# Shaping a nanobody against a bacterial WYL domain protein

The target was a bacterial WYL domain-containing protein, of which this sequence may represent a single domain: MNYQILDTIKQAARSRQVLRIIYIEKDGTSEGWRYVEPYSFSKDEGEQGLFAWDRAKNGIRRFFIDRISQAEISSETYTPRYQIEIL

The starting binder was a nanobody (VHH) of 113 residues: QVQLVESGGGLVQPGRSLRLSCAASGYSPIIIFMAWYRQAPGKQRELVASIYVLGDTKYADSVKGRFTISRDNGKNTVYLQMNSLKPEDTAVYYCNVKKGRYWGQGTQVTVSS

Predicted structure:
Amino acid sequence: MNYQILDTIKQAARSRQVLRIIYIEKDGTSEGWRYVEPYSFSKDEGEQGLFAWDRAKNGIRRFFIDRISQAEISSETYTPRYQIEIL
Amino acid sequence: QVQLVESGGGLVQPGRSLRLSCAASGYSPIIIFMAWYRQAPGKQRELVASIYVLGDTKYADSVKGRFTISRDNGKNTVYLQMNSLKPEDTAVYYCNVKKGRYWGQGTQVTVSS
């Protein structure tokens, strides 16, 4: 568990700030930096996930936090599309 | 701000069915996590079933195969279909959203001969 990335996600959600992430897919590929709106965490069998809206894909998606290699808060804010459930 | 209204409880005989509903209102955006808990007299509150916005579900072992959780995202409403009810299912059933942050007032389910 990368606690720095987890803390960055929490801060972004608390302040309604768009987060940019590098996400490594299961096959090892990446689409580069992705801009997401964070909403909620999930845990299933020891894996912690992030429900976030992917701005390029126009859809909510679950991202496994262990596959997020970088996370940075951007200067942009968002109006929530879903209830923000992150504390 | 979220207001939760449960309905559908009652007194039924063993082996019968009930369907619980919980509507979340107050002009909320779509809720990601919704759940049903129950509390029997003298016992701690326990998770019955949960569901995420993308359809992922979880059930307590004691209700698997008998209860089904579902949701209507457009209405922010969660349902619990309870089949093959047993006296052990007797409890107050609570709707929960935001992972324990908001609770309904509860609806009584009593399964008795």

All structures and outcomes here were computed, and none was measured in the laboratory. Residues are numbered sequentially along each chain, without an antibody numbering scheme.

The starting design sat against the target's strands and a loop near its C-terminus. In the binder's CDR1, Pro29 and Ile30 rested on target Tyr82, while Ile32 nestled among target Tyr39, Ser40, Phe51, Ile60 and Tyr82. The backbone of Ile30 hydrogen-bonded to that of target Gln83, and the backbones of Ile32 and Phe33 to target Glu85. In CDR2, Tyr52, Val53 and Leu54 gathered around target Phe51, and Asp56 formed a salt bridge with target Arg62.

Each trial changed the current lead, initially this design, and was compared with it.

## Trial 1: Leu54Ile

Replacing Leu54 with isoleucine in CDR2 reduced predicted binding. Leucine had reached target Phe51, Ile60 and Arg61, whereas isoleucine touched only Phe51. Neighboring binder Val53 also traded Phe51 for Ile60. The two side chains are equal in size, but isoleucine branches closer to the backbone, which probably fitted this surface less well.

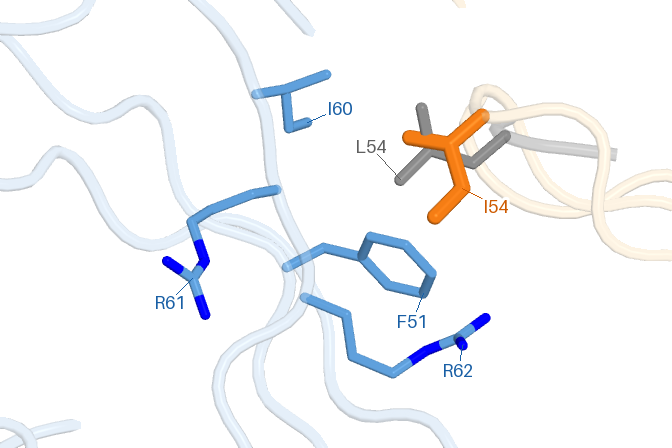
Leu54Ile beside target Phe51, Ile60, Arg61 and Arg62, with the old side chain in gray, the new one in orange and target residues in blue. Throughout, dashed lines are the polar contacts of just the one model drawn; the description keeps to bonds found in a majority of the models.

## Trial 2: Val53Ser

Val53Ser, also in CDR2, was predicted to be severely damaging. Valine had lain against the rings of target Phe51 and Tyr82, and the serine variant could not be placed reliably on the target. A small hydroxyl-bearing side chain is probably a poor substitute for hydrocarbon between these aromatic residues.

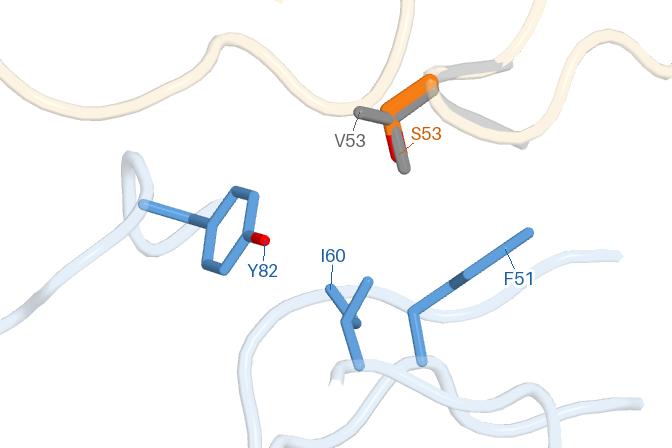
Val53Ser, laid onto the earlier design's pose, near target Phe51, Ile60 and Tyr82.

## Trial 3: Ile30Phe and Tyr52Asp

With Ile30Phe in CDR1 and Tyr52Asp in CDR2, computed binding went down. Phe30 kept the contacts with target Tyr82 and Gln83. Asp52 stayed on target Phe51, gave up Ser42 and gained a salt bridge with Arg62. Elsewhere, some new packing appeared, but binder residues 32 and 33 lost their backbone hydrogen bonds to target Glu85, and Leu54 left Arg61. Those losses may have outweighed the gains, though neither replacement can be blamed individually.

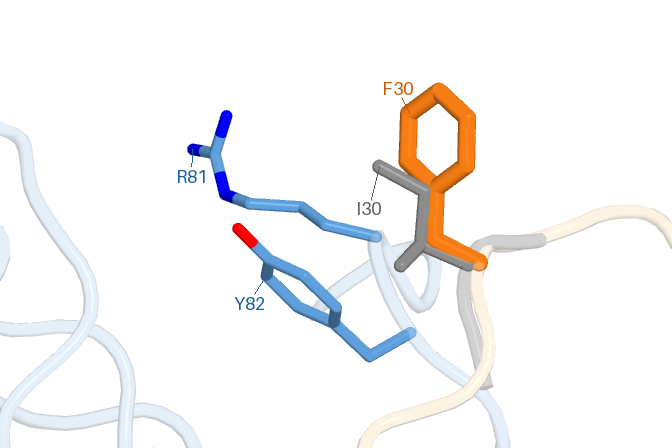
Ile30Phe next to target Arg81 and Tyr82.

## Trial 4: Leu54Gly

Leu54Gly was predicted to destabilize the complex greatly, and no dependable binding arrangement emerged. Glycine has no side chain to cover target Phe51, Ile60 and Arg61 as leucine had. It also makes a backbone more flexible, which may have compounded the loss of packing.

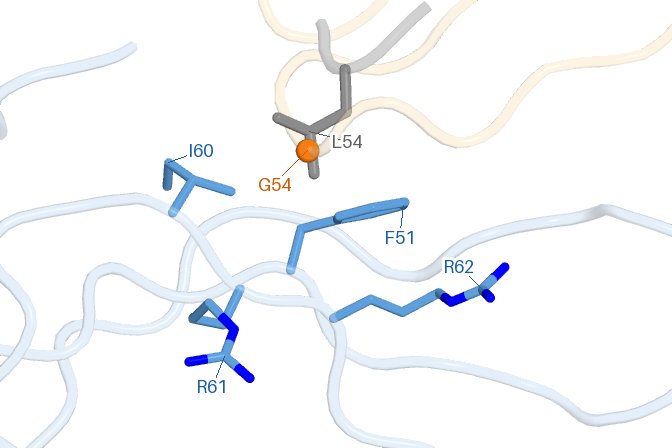
Leu54Gly with target Phe51, Ile60, Arg61 and Arg62.

## Trial 5: Tyr52Ser

Tyr52Ser improved predicted binding, and this variant became the current lead. Tyrosine had touched target Ser42 and Phe51, while serine kept only Phe51. However, binder Phe33 now packed against both of those residues, and Ile32 gained packing on target Glu85. Removing the bulky CDR2 ring seems to have let CDR1 settle more closely onto the target.

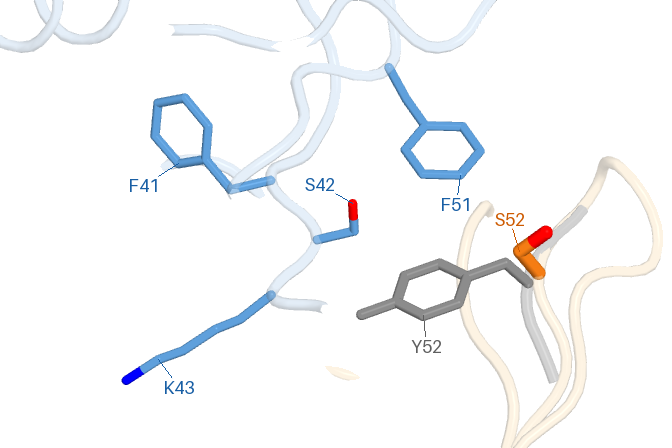
Tyr52Ser beside target Phe41, Ser42, Lys43 and Phe51.

## Trial 6: Pro29Ile

The predicted effect of Pro29Ile in CDR1 was strongly negative. Proline had rested on target Tyr82, and with isoleucine the nanobody's position became uncertain. Both residues are nonpolar, so the difference may lie in proline's compact ring, which restricts the backbone and could hold CDR1 in a suitable shape.

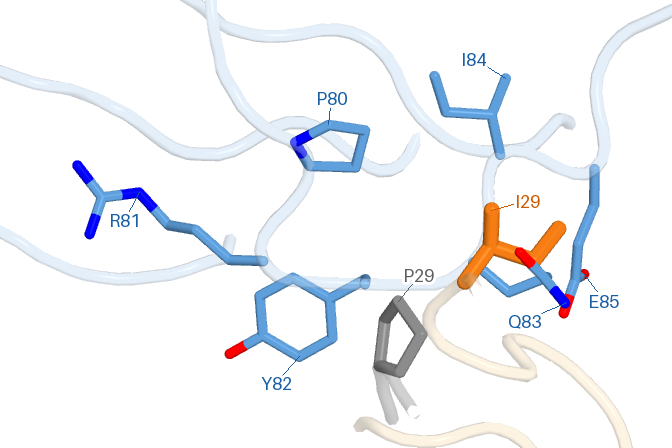
Pro29Ile, laid onto the earlier design's pose, along the target stretch from Pro80 to Glu85.

## Trial 7: Leu54Ala

Computed binding fell sharply with Leu54Ala. In the current lead, leucine touched target Phe51, Arg61 and Arg62, but the alanine variant had no convincing placement. Alanine lacks glycine's unusual flexibility, so the missing side-chain bulk is the likelier explanation for both results.

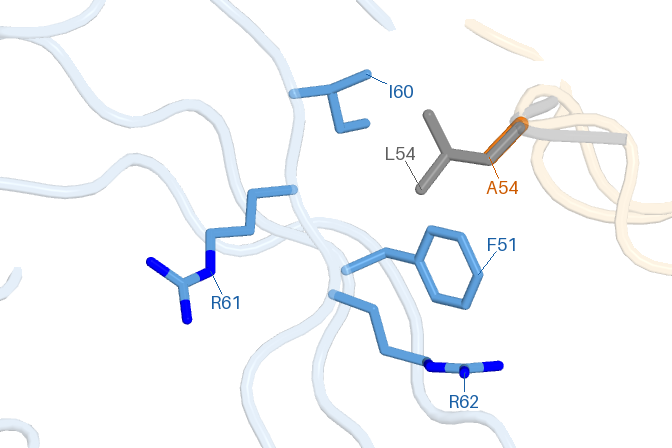
Leu54Ala, laid onto the earlier design's pose, near target Phe51, Ile60, Arg61 and Arg62.

## Trial 8: Lys99Leu

Lys99Leu in CDR3 was predicted to be advantageous and joined Ser52 in the current lead. Lysine had hydrogen-bonded to the backbone of target Ile84 and packed against Glu85. Leucine gave up that bond, stayed against Glu85 and reached target Leu87. Nonpolar contact with the end of the target chain was apparently worth more than the hydrogen bond, even with an acidic residue nearby.

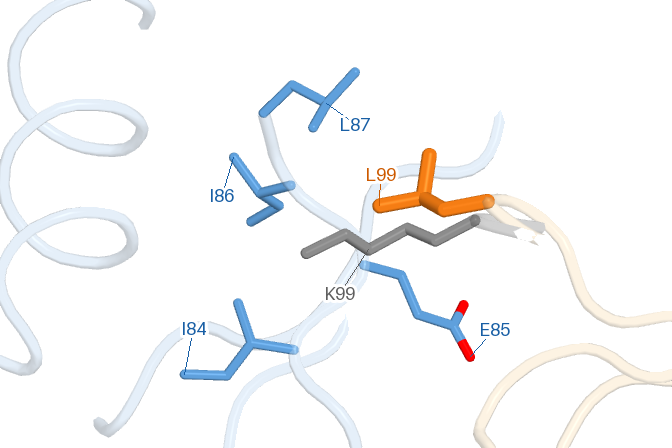
Lys99Leu alongside target Ile84, Glu85, Ile86 and Leu87.

## Trial 9: Ile31Val and Leu54Val

Combining Ile31Val in CDR1 with Leu54Val in CDR2 reduced predicted binding. Position 31 only grazed target Gln83 and Glu85, before and after. Val54 kept target Phe51 but exchanged Arg61 for Ile60. Binder Val53 lost Phe51, while Pro29 picked up target Arg81. The resemblance to Leu54Ile suggests that early branching at position 54 was again unhelpful, although Ile31Val may have contributed.

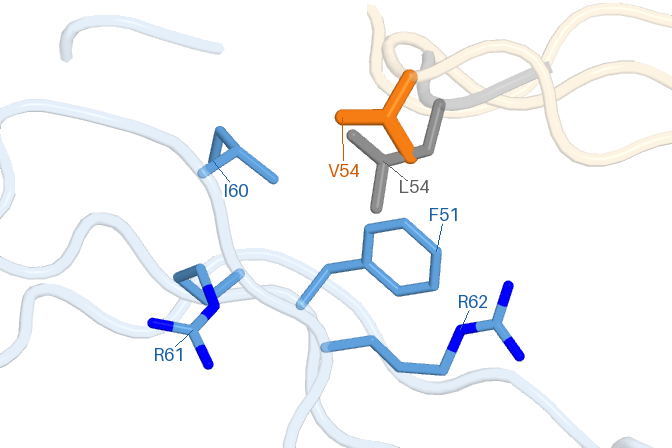
Leu54Val with target Phe51, Ile60, Arg61 and Arg62.

## Trial 10: Ile32Tyr

Ile32Tyr in CDR1 was predicted to be highly damaging. Isoleucine had been surrounded by target Tyr39, Ser40, Phe51, Tyr82 and Glu85, with its backbone hydrogen-bonded to Glu85. The tyrosine variant yielded no trustworthy model of the complex. Its long, rigid side chain was probably too large for such an enclosed spot.

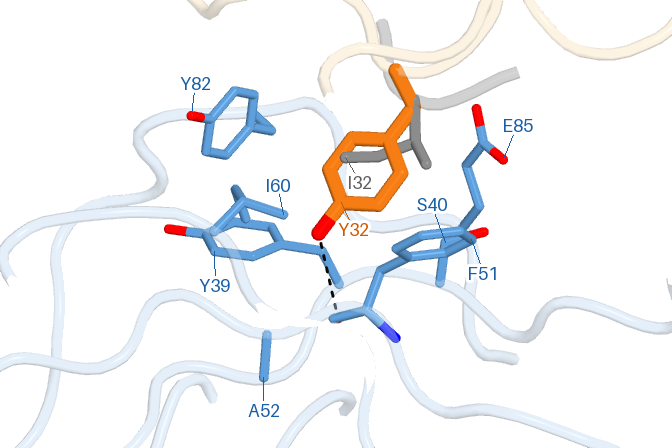
Ile32Tyr among target Tyr39, Ser40, Phe51, Ile60, Tyr82 and Glu85.

## Trial 11: Ile30Pro

Ile30Pro lowered computed binding by a large margin. Proline retained both the packing on target Tyr82 and the backbone hydrogen bond with Gln83, so the local contacts do not explain the drop. Farther away, binder Leu54 gained target Ile60, Lys98 moved from the backbone of target Phe41 to Gln83, and Leu99 lost Glu85 and Leu87. A second consecutive proline may have constrained CDR1 in a way that disturbed CDR3.

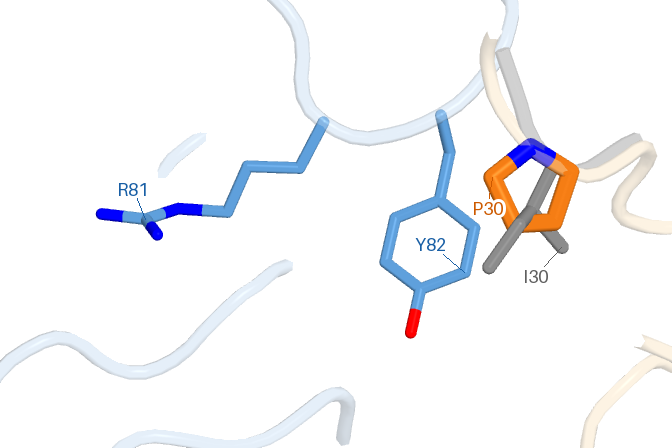
Ile30Pro beside target Arg81 and Tyr82.

## Trial 12: Phe33His

The predicted effect of Phe33His in CDR1 was negative. Phenylalanine had packed against target Ser40, Ser42 and Phe51. Histidine kept Phe51 and the backbone bond to Glu85, lost Ser42, and added hydrogen bonds to Ser40 and Glu85. These bonds evidently did not compensate. One possible reason is that binder Lys98 already served this polar patch, bonding in the current lead to target Ser40 and the backbone of Phe41.

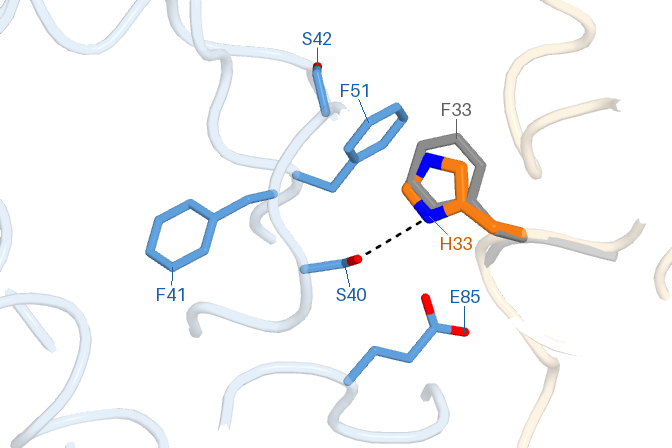
Phe33His near target Ser40, Phe41, Ser42, Phe51 and Glu85.

## Trial 13: Phe33His and Lys98Ala

Phe33His together with Lys98Ala in CDR3 was predicted to stabilize the complex, and both were carried into the current lead. Ala98 kept lysine's packing on target Glu85 but gave up its hydrogen bonds to Ser40 and the Phe41 backbone. His33 took over those same partners while remaining against Phe51. The gain came even though binder Leu99 lost touch with target Glu85 and Leu87.

Only Lys98Ala separated this variant from the previous one. This suggests that histidine and lysine had competed for the same site, and that shortening the lysine relieved the conflict.

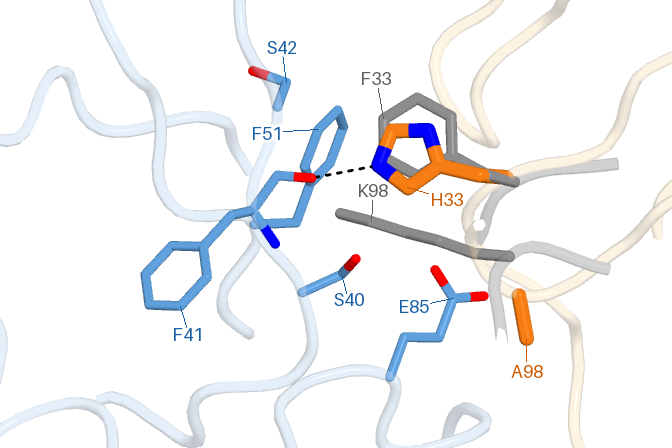
Phe33His and Lys98Ala with target Ser40, Phe41, Ser42, Phe51 and Glu85.

## Trial 14: Ile30Tyr and Lys58Glu

When Ile30Tyr in CDR1 was paired with Lys58Glu in CDR2, computed binding went down. Tyr30 preserved the contacts with target Tyr82 and Gln83. Binder Val53 lost Tyr82, while Ile31 and Ile32 gained a little packing. Lys58 had formed a salt bridge with target Asp44, and glutamate put a negative charge beside that acid instead. Repulsion is a plausible cause, but the two replacements were not tested separately.

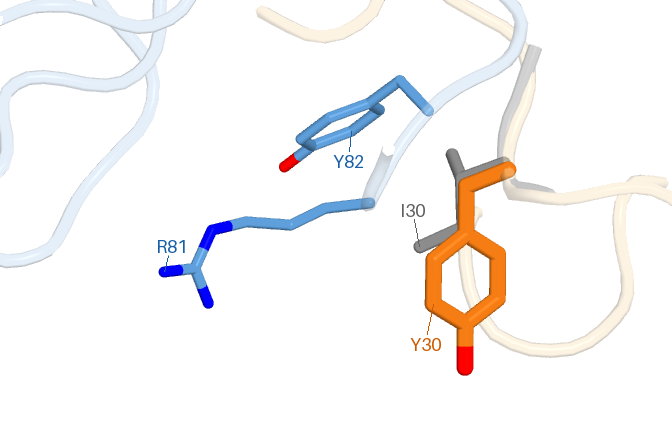
Ile30Tyr next to target Arg81 and Tyr82.

## Trial 15: Val53Arg

Predicted binding was greatly reduced by Val53Arg. Valine had contacted target Phe51, Ile60 and Tyr82, whereas arginine kept only Tyr82, and binder Ile32 lost its packing on target Glu85. Taken with the serine result, this points to a hydrophobic hollow that suits a compact, nonpolar side chain.

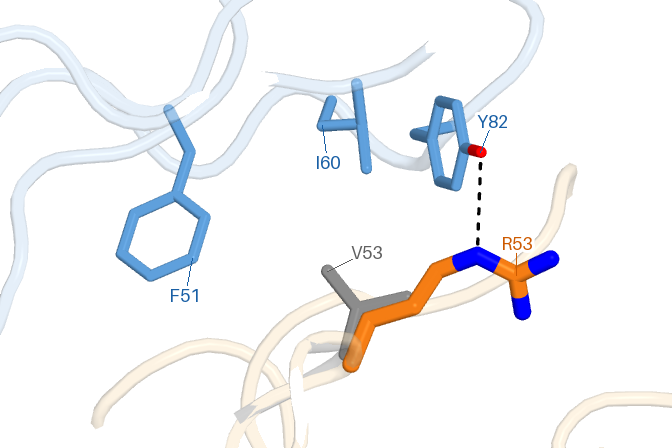
Val53Arg among target Phe51, Ile60 and Tyr82.

## Trial 16: His33Phe and Thr57Ala

His33Phe in CDR1, combined with Thr57Ala in CDR2, was predicted to destabilize the complex. Phenylalanine packed against target Ser40, Ser42 and Phe51 but could not make histidine's hydrogen bonds to Ser40 and the Phe41 backbone. With alanine at binder position 98, lysine was no longer there to supply them either. This seems the likelier cause, since position 57 had no persistent target contact in either form, though an indirect effect of Thr57Ala remains possible.

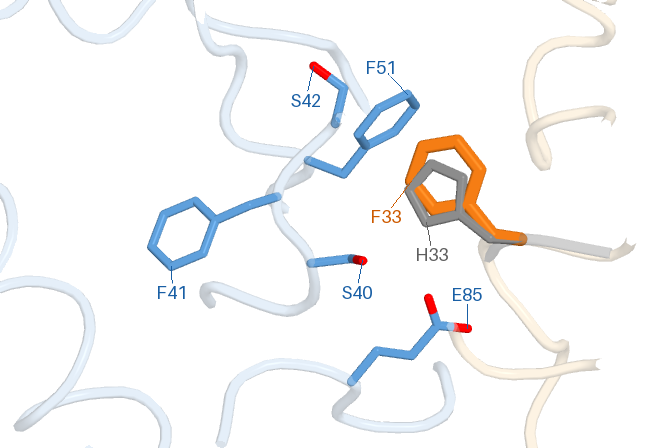
His33Phe near target Ser40, Phe41, Ser42, Phe51 and Glu85.

## Trial 17: Asp56Glu

Asp56Glu in CDR2 left predicted binding essentially unchanged, and the current lead kept aspartate. Both acids formed a salt bridge with target Arg62. Arginine's long, flexible side chain could presumably accommodate a partner of either length.

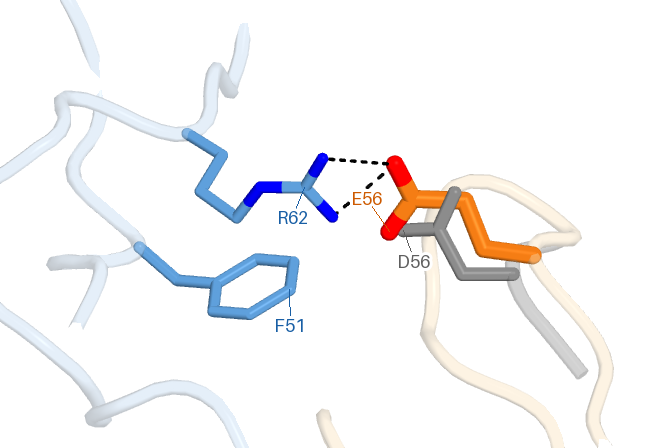
Asp56Glu with target Phe51 and Arg62.

## Trial 18: Ser52Thr

Ser52Thr in CDR2 was predicted to be tolerated, with no clear gain, so serine stayed. Threonine touched target Phe51 just as serine had, while binder His33 swapped its hydrogen bond to the Phe41 backbone for one to target Glu85. There appeared to be room for an extra methyl group, but little benefit from it.

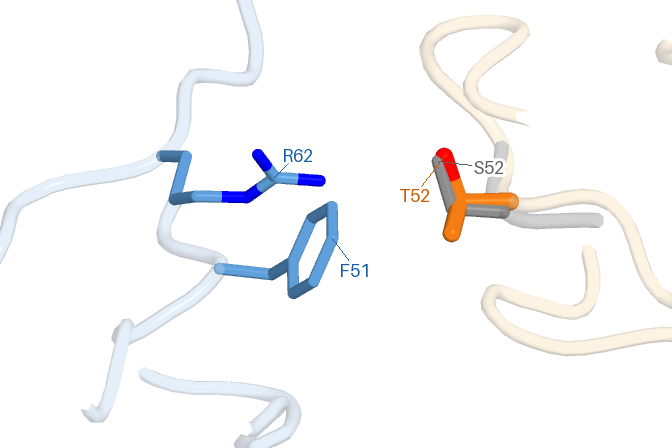
Ser52Thr beside target Phe51 and Arg62.

## The final design and what the target wants

The best design overall came from trial 13 and carried Phe33His, Tyr52Ser, Lys98Ala and Lys99Leu. Its predicted binding was far better than that of the starting design, and its interface was modelled with confidence.

Final sequence: QVQLVESGGGLVQPGRSLRLSCAASGYSPIIIHMAWYRQAPGKQRELVASISVLGDTKYADSVKGRFTISRDNGKNTVYLQMNSLKPEDTAVYYCNVALGRYWGQGTQVTVSS

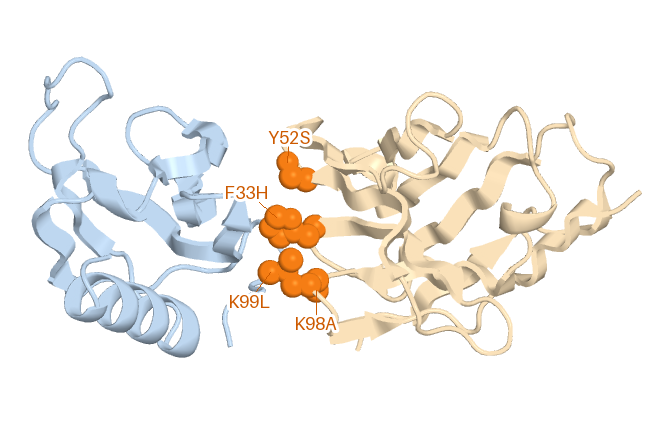
The whole final complex, with the target in pale blue, the binder in pale orange and side chains that differ from the start as orange spheres.

The predictions favor a closely fitted nonpolar core around target Phe51, Ile60 and Tyr82, supplied by binder Ile32, Val53 and Leu54. Things to avoid include a large ring at 32, a polar or charged residue at 53, and a small or early-branching side chain at 54. Along the target's loop, they favor keeping binder Pro29 and Ile30 on Tyr82, together with CDR1's backbone hydrogen bonds to Gln83 and Glu85. Proline at 30 was strongly disfavored, while aromatic residues there were seen only in pairs of replacements, which lowered computed binding.

Beside the core, the predictions favor a small residue such as serine or threonine at binder position 52. Target Ser40 and the Phe41 backbone appear to want a hydrogen-bonding partner without crowding, best provided by binder His33 alongside Ala98. Leucine was preferred to lysine at 99, although in the final model it was binder Arg101 that lay against target Glu85 and Leu87 and bonded to the backbone of Ile84 and Glu85.

At the rim, the predictions are consistent with complementary charges: either acid at binder position 56 for target Arg62 and, more tentatively, lysine rather than an acid at 58 for target Asp44.